Engineer: How does a binder cover an exposed hydrophobic patch while satisfying the charges around it? That is the problem at this largely helical site on a bacterial STAS/SEC14 domain-containing protein.

The target is: MRFDIARDDERRQLIVTVSGPVTTEDVSKLIAAVRGESVSTYGLLYDAREIDVNGEMTAYYIRDLAASARLHAPLGGASIAIVTNNEALHGLARMYASLIEGSGYLVEVFQDRESAARWLDETSIDRH

The starting minibinder, of 67 residues, is: NRRRRGGLTPRERRIEEREEELEDILAAGFTALVNSPEYKNATPEERYRMFDRLLRRHKRAKRRVRQ

Modelled complex:
Amino acid sequence: MRFDIARDDERRQLIVTVSGPVTTEDVSKLIAAVRGESVSTYGLLYDAREIDVNGEMTAYYIRDLAASARLHAPLGGASIAIVTNNEALHGLARMYASLIEGSGYLVEVFQDRESAARWLDETSIDRH
Amino acid sequence: NRRRRGGLTPRERRIEEREEELEDILAAGFTALVNSPEYKNATPEERYRMFDRLLRRHKRAKRRVRQ
Repeated sequence: MRFDIARDDERRQLIVTVSGPVTTEDVSKLIAAVRGESVSTYGLLYDAREIDVNGEMTAYYIRDLAASARLHAPLGGASIAIVTNNEALHGLARMYASLIEGSGYLVEVFQDRESAARWLDETSIDRH
Repeated sequence: NRRRRGGLTPRERRIEEREEELEDILAAGFTALVNSPEYKNATPEERYRMFDRLLRRHKRAKRRVRQ
């Protein structure tokens, strides 16, 4: 998996573009890289439209990922937008959102980047 | 959440254990769904509705555990 991280300090958004085949090791590296940006109050946009969904991105992996995220929930909360056109990845993302509900995270799934960015703007207003 | 610090009451621990069981069931349910003939032959809108139904079932079961 390849990923690129871009900061938009004006919108307070971290834009992560991911592509290629997924491995659980690459997801761990991505989480560490996002955490290393030190912008925990930013909205997170994951553009996953170019990712190859494979046998490693399982529902069991998503369950474990959600459990780990609950342990590290930021105090001020976090908004996460996920962009995908793939139905299976959409379902996994919605499962993740359901499992992490009530942990201080807001997670929503979109089919286009503009709708995701707008939603992140809307949820950041409540934090100012 | 105080549950993560090992200070749970016996009742809170039982609820957490049952919620973890429901999460396992949900993961198994998603796996079965995406591998099923019904999902394979479904339109995108039907697939989204299949996920909606599965998630609603999970939420309902979770609420019953917390009663």

Analyst: Every structure and every effect on binding here is computed, not measured. Binder helix 1 lies across target A59, Y60, M95 and L99, with salt bridges to target R63 and R70. Binder helix 3 runs along target E87, H90, G91 and R94.

Engineer: Do F30M and T31D, in helix 1, leave predicted affinity intact?

Analyst: Predicted affinity actually increases. The flexible methionine keeps the phenylalanine's contacts with target A59 and M95, though not G91, and aspartate settles against target Y60, which threonine only grazes. Either edit could be responsible, and both enter the best design so far.

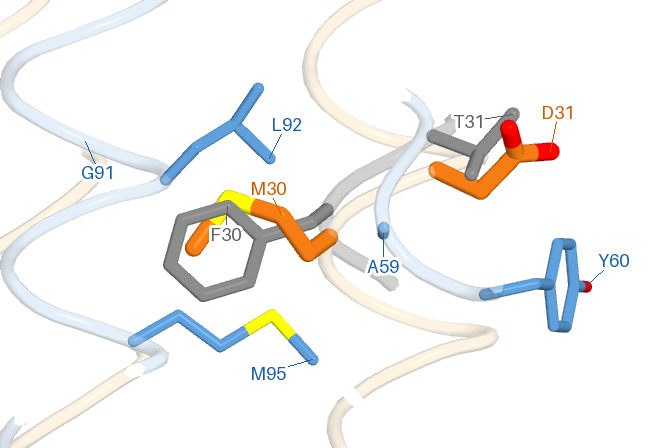
F30M and T31D by target A59, Y60 and M95, with old side chains gray, new ones orange and target residues blue. Here and below, any dashes link polar atoms that lie close in one sampled model; the text counts only contacts that most of the models share.

Engineer: Suppose R5L, in the N-terminal loop, and A28V, in helix 1, are present. Is a poorer binder expected?

Analyst: No, it is predicted to be about as good as before. Binder position 5 has no stable contact either way, and valine, like alanine, only brushes target Y60. Neither edit is kept.

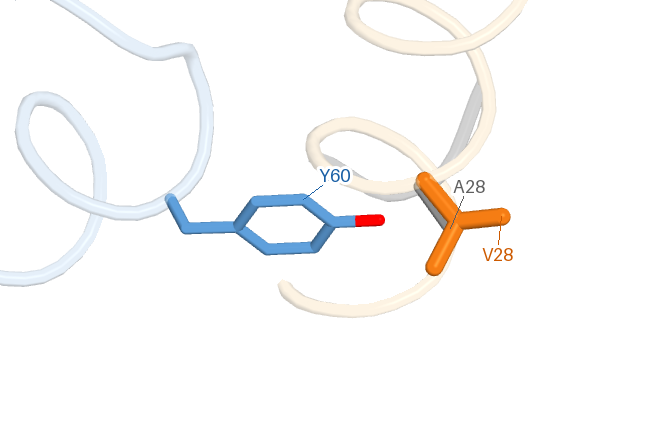
A28V beside target Y60.

Engineer: Describe the change in predicted affinity from F51G and H58F, in helix 3.

Analyst: Predicted affinity falls sharply, so both are dropped. Glycine removes the ring lying against target E87 and G91, and may also loosen the helix. The new binder F58 reaches target L99, but that contact does not rescue the pair.

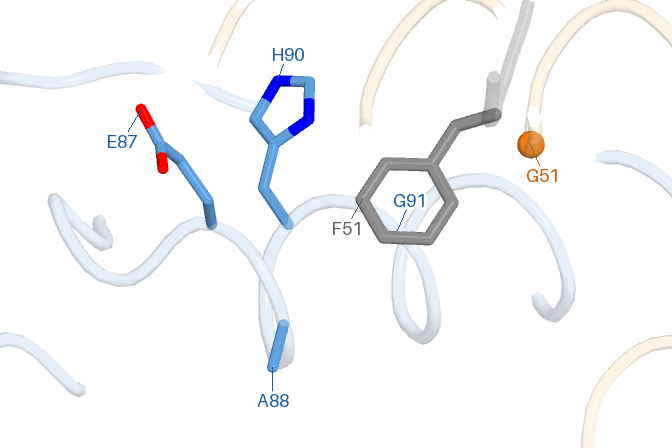
F51G facing target E87 and G91.

Engineer: Would a variant with the loop edit R4N and F51S be preferred for engaging the target?

Analyst: No, the best design so far is predicted to bind far better. Binder position 4 makes no steady contact. Serine hydrogen-bonds to target R94 but gives up the ring's packing. Target G91 has no side chain, so it probably leaves a hollow that needs a bulky partner.

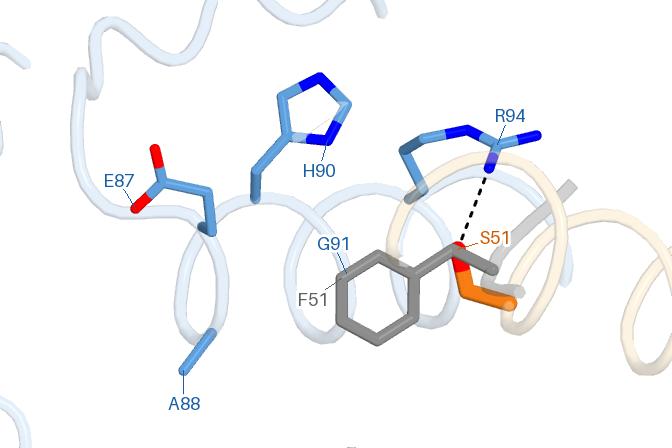
F51S near target E87, G91 and R94.

Engineer: Does R4N with A27V, in helix 1, retain less predicted affinity?

Analyst: No, it is predicted to hold more, and becomes the best design so far. Alanine touches target Y60 and R63, while valine also reaches A59, M95 and L99. Fuller hydrophobic packing plausibly outweighs the lost salt bridges to target R63 and E87, although this step does not separate the two edits.

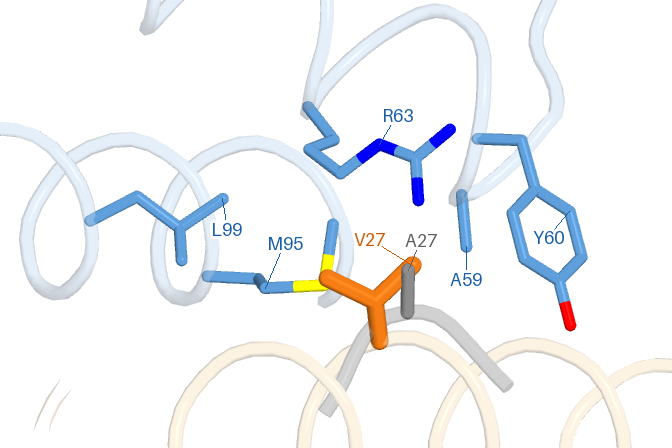
A27V among target A59, Y60, R63, M95 and L99.

Engineer: Would E23D in helix 1 and L55N in helix 3 hurt the modelled grip?

Analyst: Yes, they are predicted to weaken binding and are not kept. The shorter aspartate still touches target L99 but loses the salt bridge to R70. Asparagine keeps leucine's contact with target R94 and hydrogen-bonds to S98, yet offers less nonpolar surface.

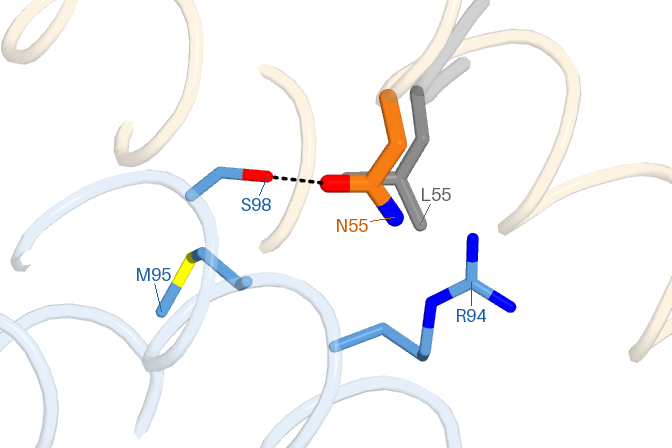
L55N near target R94 and S98.

Engineer: Does E23D with P44K, in helix 3, leave predicted affinity intact?

Analyst: Yes, predicted affinity is essentially intact, and the best design so far stands. Lysine rests on target E87 as proline does. The bridge to target R70 disappears again, which suggests that L55N causes the previous step's loss, unless P44K compensates here.

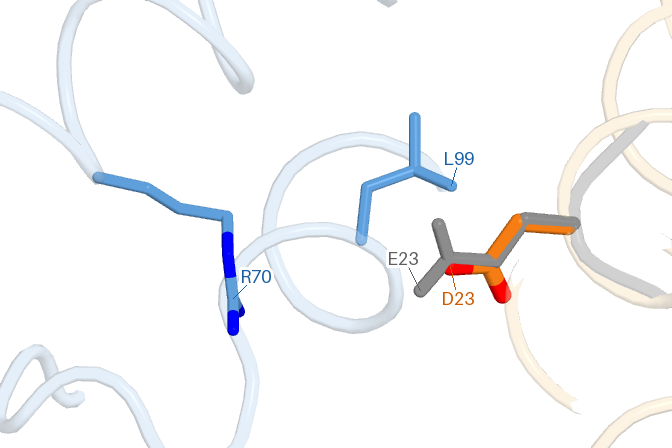
E23D near target R70 and L99.

Engineer: Suppose helix 3 carries Y48R and L55N. Is a poorer binder expected?

Analyst: Yes, a poorer one is predicted. Tyrosine lies against target E87 and H90 and hydrogen-bonds to Q111, whereas arginine only skims them. Asparagine bonds to the backbone of target G91, but either edit could carry the cost, and neither stays.

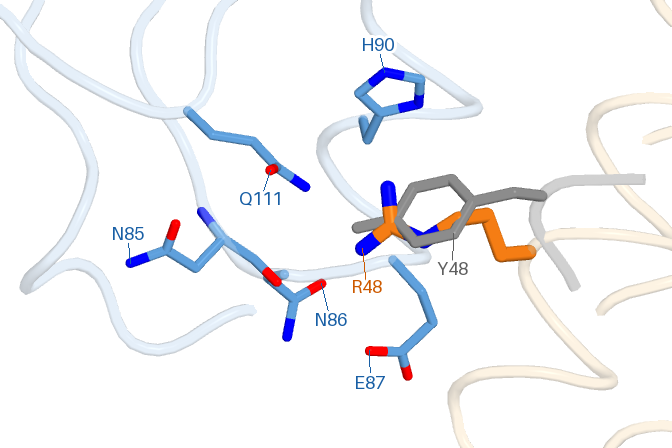
Y48R by target E87, H90 and Q111.

Engineer: How does predicted affinity change with R2L in the loop and Y39N in helix 2?

Analyst: Predicted affinity falls. In the best design so far, binder Y39 hydrogen-bonds to the backbone of target A88, and asparagine seems too short to reach. Binder position 2 has no lasting contact, making Y39N the likelier cause. Both are discarded.

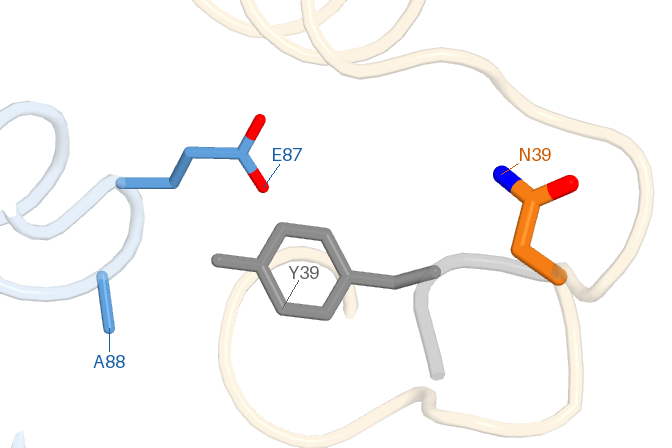
Y39N near target E87 and A88.

Engineer: Would the loop edit R3K with L26A, in helix 1, be preferred?

Analyst: No, the best design so far is expected to bind better. Leucine rests against target M95, which alanine hardly reaches, and binder V27 loses that methionine too. With binder position 3 making no steady contact, thinner hydrophobic cover is the likely explanation.

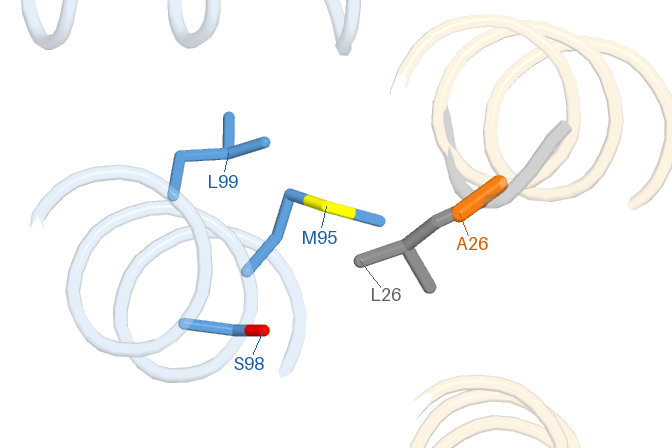
L26A by target M95 and L99.

Engineer: Does the variant with L26P and A28V retain less predicted affinity?

Analyst: Yes, far less in the prediction, so it is rejected. No reliable bound arrangement emerges, leaving no new contacts to read. Proline lacks the backbone hydrogen a helix needs and probably distorts the stretch facing target M95. A28V, tolerated in an earlier step, is less suspect.

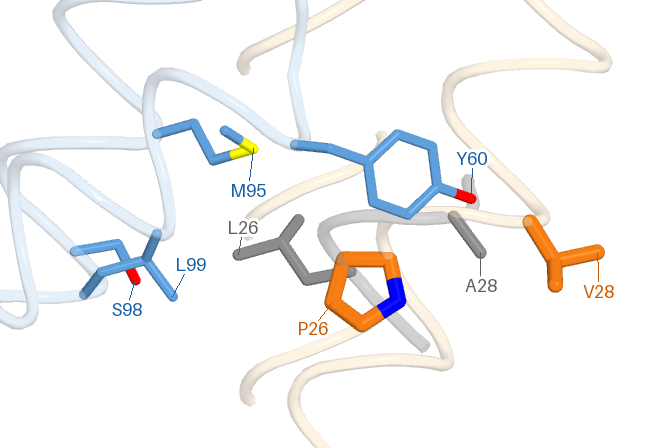
L26P and A28V laid onto the earlier design's pose, near target Y60 and M95.

Engineer: Would L26Y and H58Y hurt the modelled grip?

Analyst: No, predicted binding holds about steady. Binder Y26 takes over leucine's contact with target M95, and binder Y58 leans on target S98, which histidine scarcely meets. There seems to be room for both rings but no net reward, so neither is adopted.

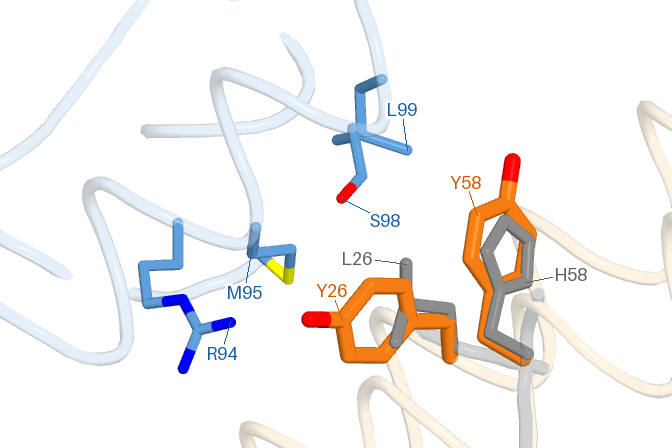
L26Y and H58Y near target M95 and S98.

Engineer: Do Y39F and Y48W leave predicted affinity intact?

Analyst: No, predicted affinity drops steeply, and the tyrosines stay. Both new rings make contact, phenylalanine with target A88 and tryptophan with target E87 and H90. However, the hydrogen bonds to the target's A88 backbone and Q111 are gone. The hydroxyls may matter, or tryptophan's bulk may fit poorly.

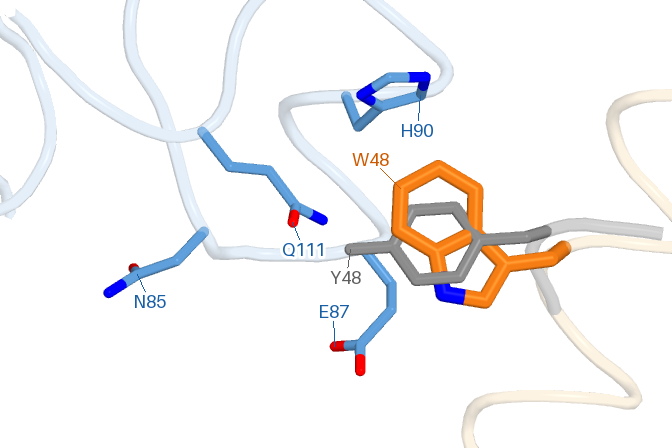
Y48W by target E87, H90 and Q111.

Engineer: Suppose Y48R and F51S come together. Is a poorer binder expected?

Analyst: Yes, a much poorer one is predicted, so neither carries forward. Arginine forms a salt bridge with target E87 in place of tyrosine's contacts, and serine hardly meets target G91. A charge pair apparently cannot replace these neighbouring rings.

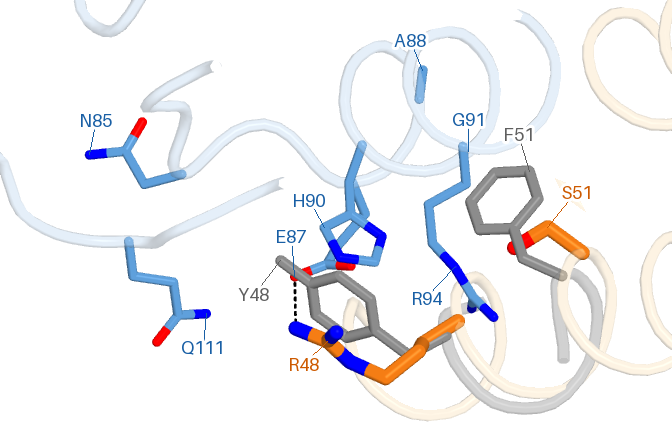
Y48R and F51S facing target E87, H90 and G91.

Engineer: Describe the change in predicted affinity from the loop edit R3M with Y48S.

Analyst: Predicted affinity falls a long way, and both are set aside. Serine gives up target E87, H90 and Q111 for a glancing touch on R94, and binder Y39 loses its hydrogen bond as well. Binder position 3 stays unengaged, which points to the missing tyrosine.

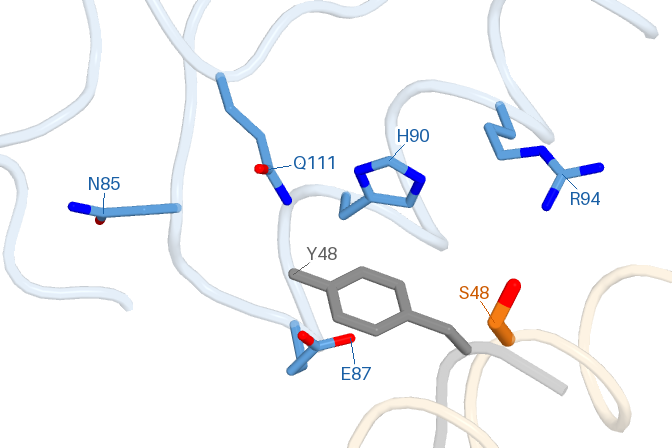
Y48S near target H90, R94 and Q111.

Engineer: Would Y39R with Y48M be preferred for engaging the target?

Analyst: No, the best design so far has the better predicted binding. Methionine preserves the packing against target E87 and H90 but lacks the bond to Q111, while arginine loses the bond to target A88. Again, packing alone seems insufficient.

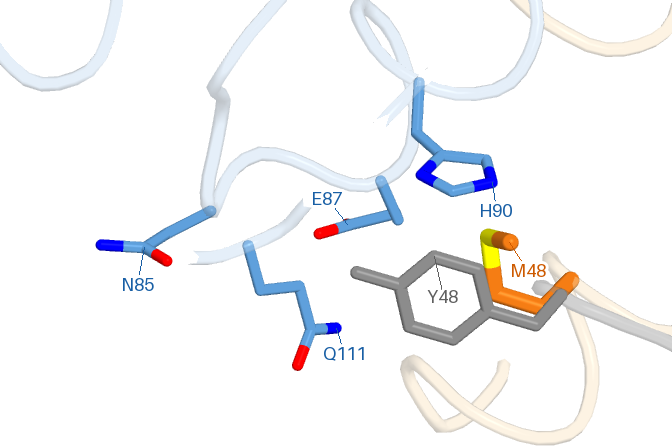
Y48M by target E87, H90 and Q111.

Engineer: Does the variant with R3I and H58L retain less predicted affinity?

Analyst: Yes, it is computed to retain less and is not kept. Binder position 3 has no stable contact, and leucine, like histidine, only grazes target S98. A bridge from binder K62 to target E101 disappears, but it also does so in neutral steps, so the contacts do not explain this result.

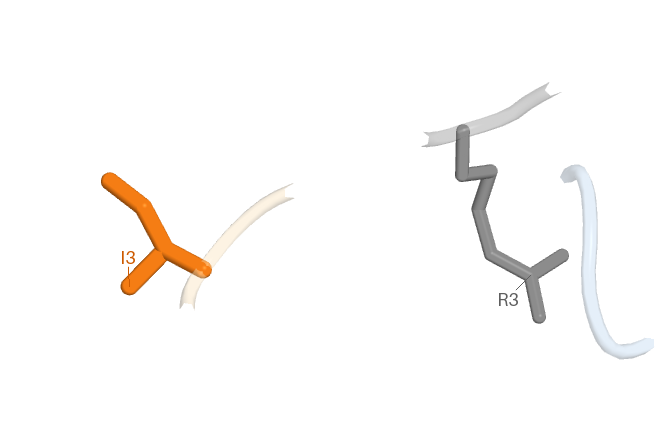
R3I, with the old binder laid onto the new pose and no target residue close enough to draw.

Engineer: Would Y48Q and H58N hurt the modelled grip?

Analyst: Yes, weaker binding is predicted, and both are dropped. Glutamine hydrogen-bonds to target H90 but loses the ring's packing and the bond to target Q111. Asparagine remains at the fringe of target S98, so Y48Q is the more visible change, though H58N may contribute.

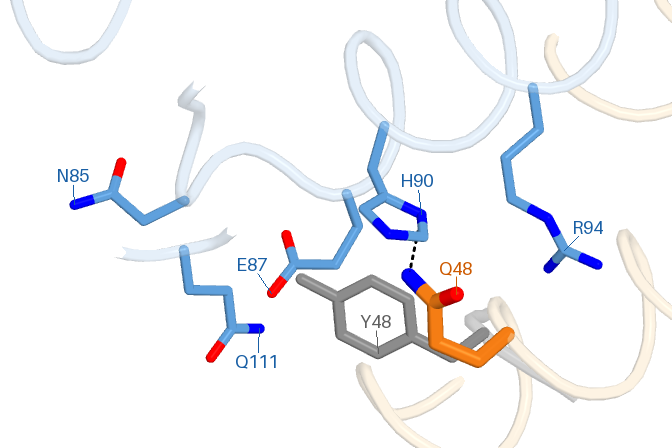
Y48Q near target H90 and Q111.

Engineer: Do M30Y in helix 1 and A61M in helix 3 leave predicted affinity intact?

Analyst: No, predicted affinity drops, and neither is kept. Tyrosine retains methionine's current contacts with target A59, G91 and M95, adds L92, and bonds to the backbones of target A88 and L92. Meanwhile binder Y39 loses its own bond to target A88, so the tyrosines may compete. Binder position 61 has no steady contact either way.

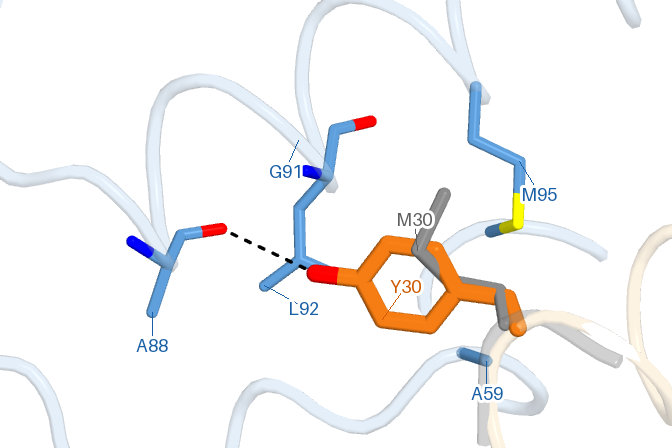
M30Y among target A59, A88, G91, L92 and M95.

Engineer: Which design is best overall?

Analyst: The one carrying R4N, A27V, F30M and T31D. It is predicted to bind better than the start, with a confidently modelled interface.

Its sequence is: NRRNRGGLTPRERRIEEREEELEDILVAGMDALVNSPEYKNATPEERYRMFDRLLRRHKRAKRRVRQ

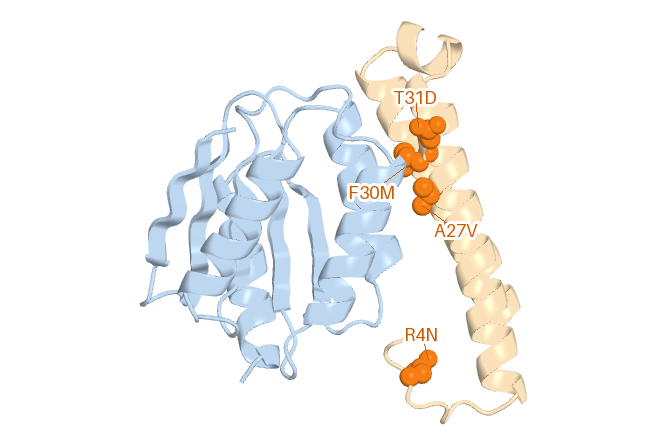
The final complex, with the target pale blue, the binder pale orange and side chains that differ from the start as orange spheres.

Engineer: What does this target want from a binder?

Analyst: On binder helix 1, the predictions favor hydrophobic cover for target A59, M95 and L99: valine at 27, leucine or tyrosine at 26, and methionine at 30, paired with aspartate at 31 against target Y60. Elsewhere they favor binder F51 over target G91, and tyrosines at 39 and 48 bonding to the target's A88 backbone and Q111. Binder L55 and D52 meet target R94 through packing and charge, while the bridges to target R70 and E101 look more dispensable.

The predictions disfavor variants with alanine or proline at binder position 26, tyrosine at 30, small residues at 51, asparagine at 55, or the tested replacements at 39 and 48. Because the edits come in pairs, these assignments are inferences, but a new polar contact repeatedly fails to make up for lost aromatic packing.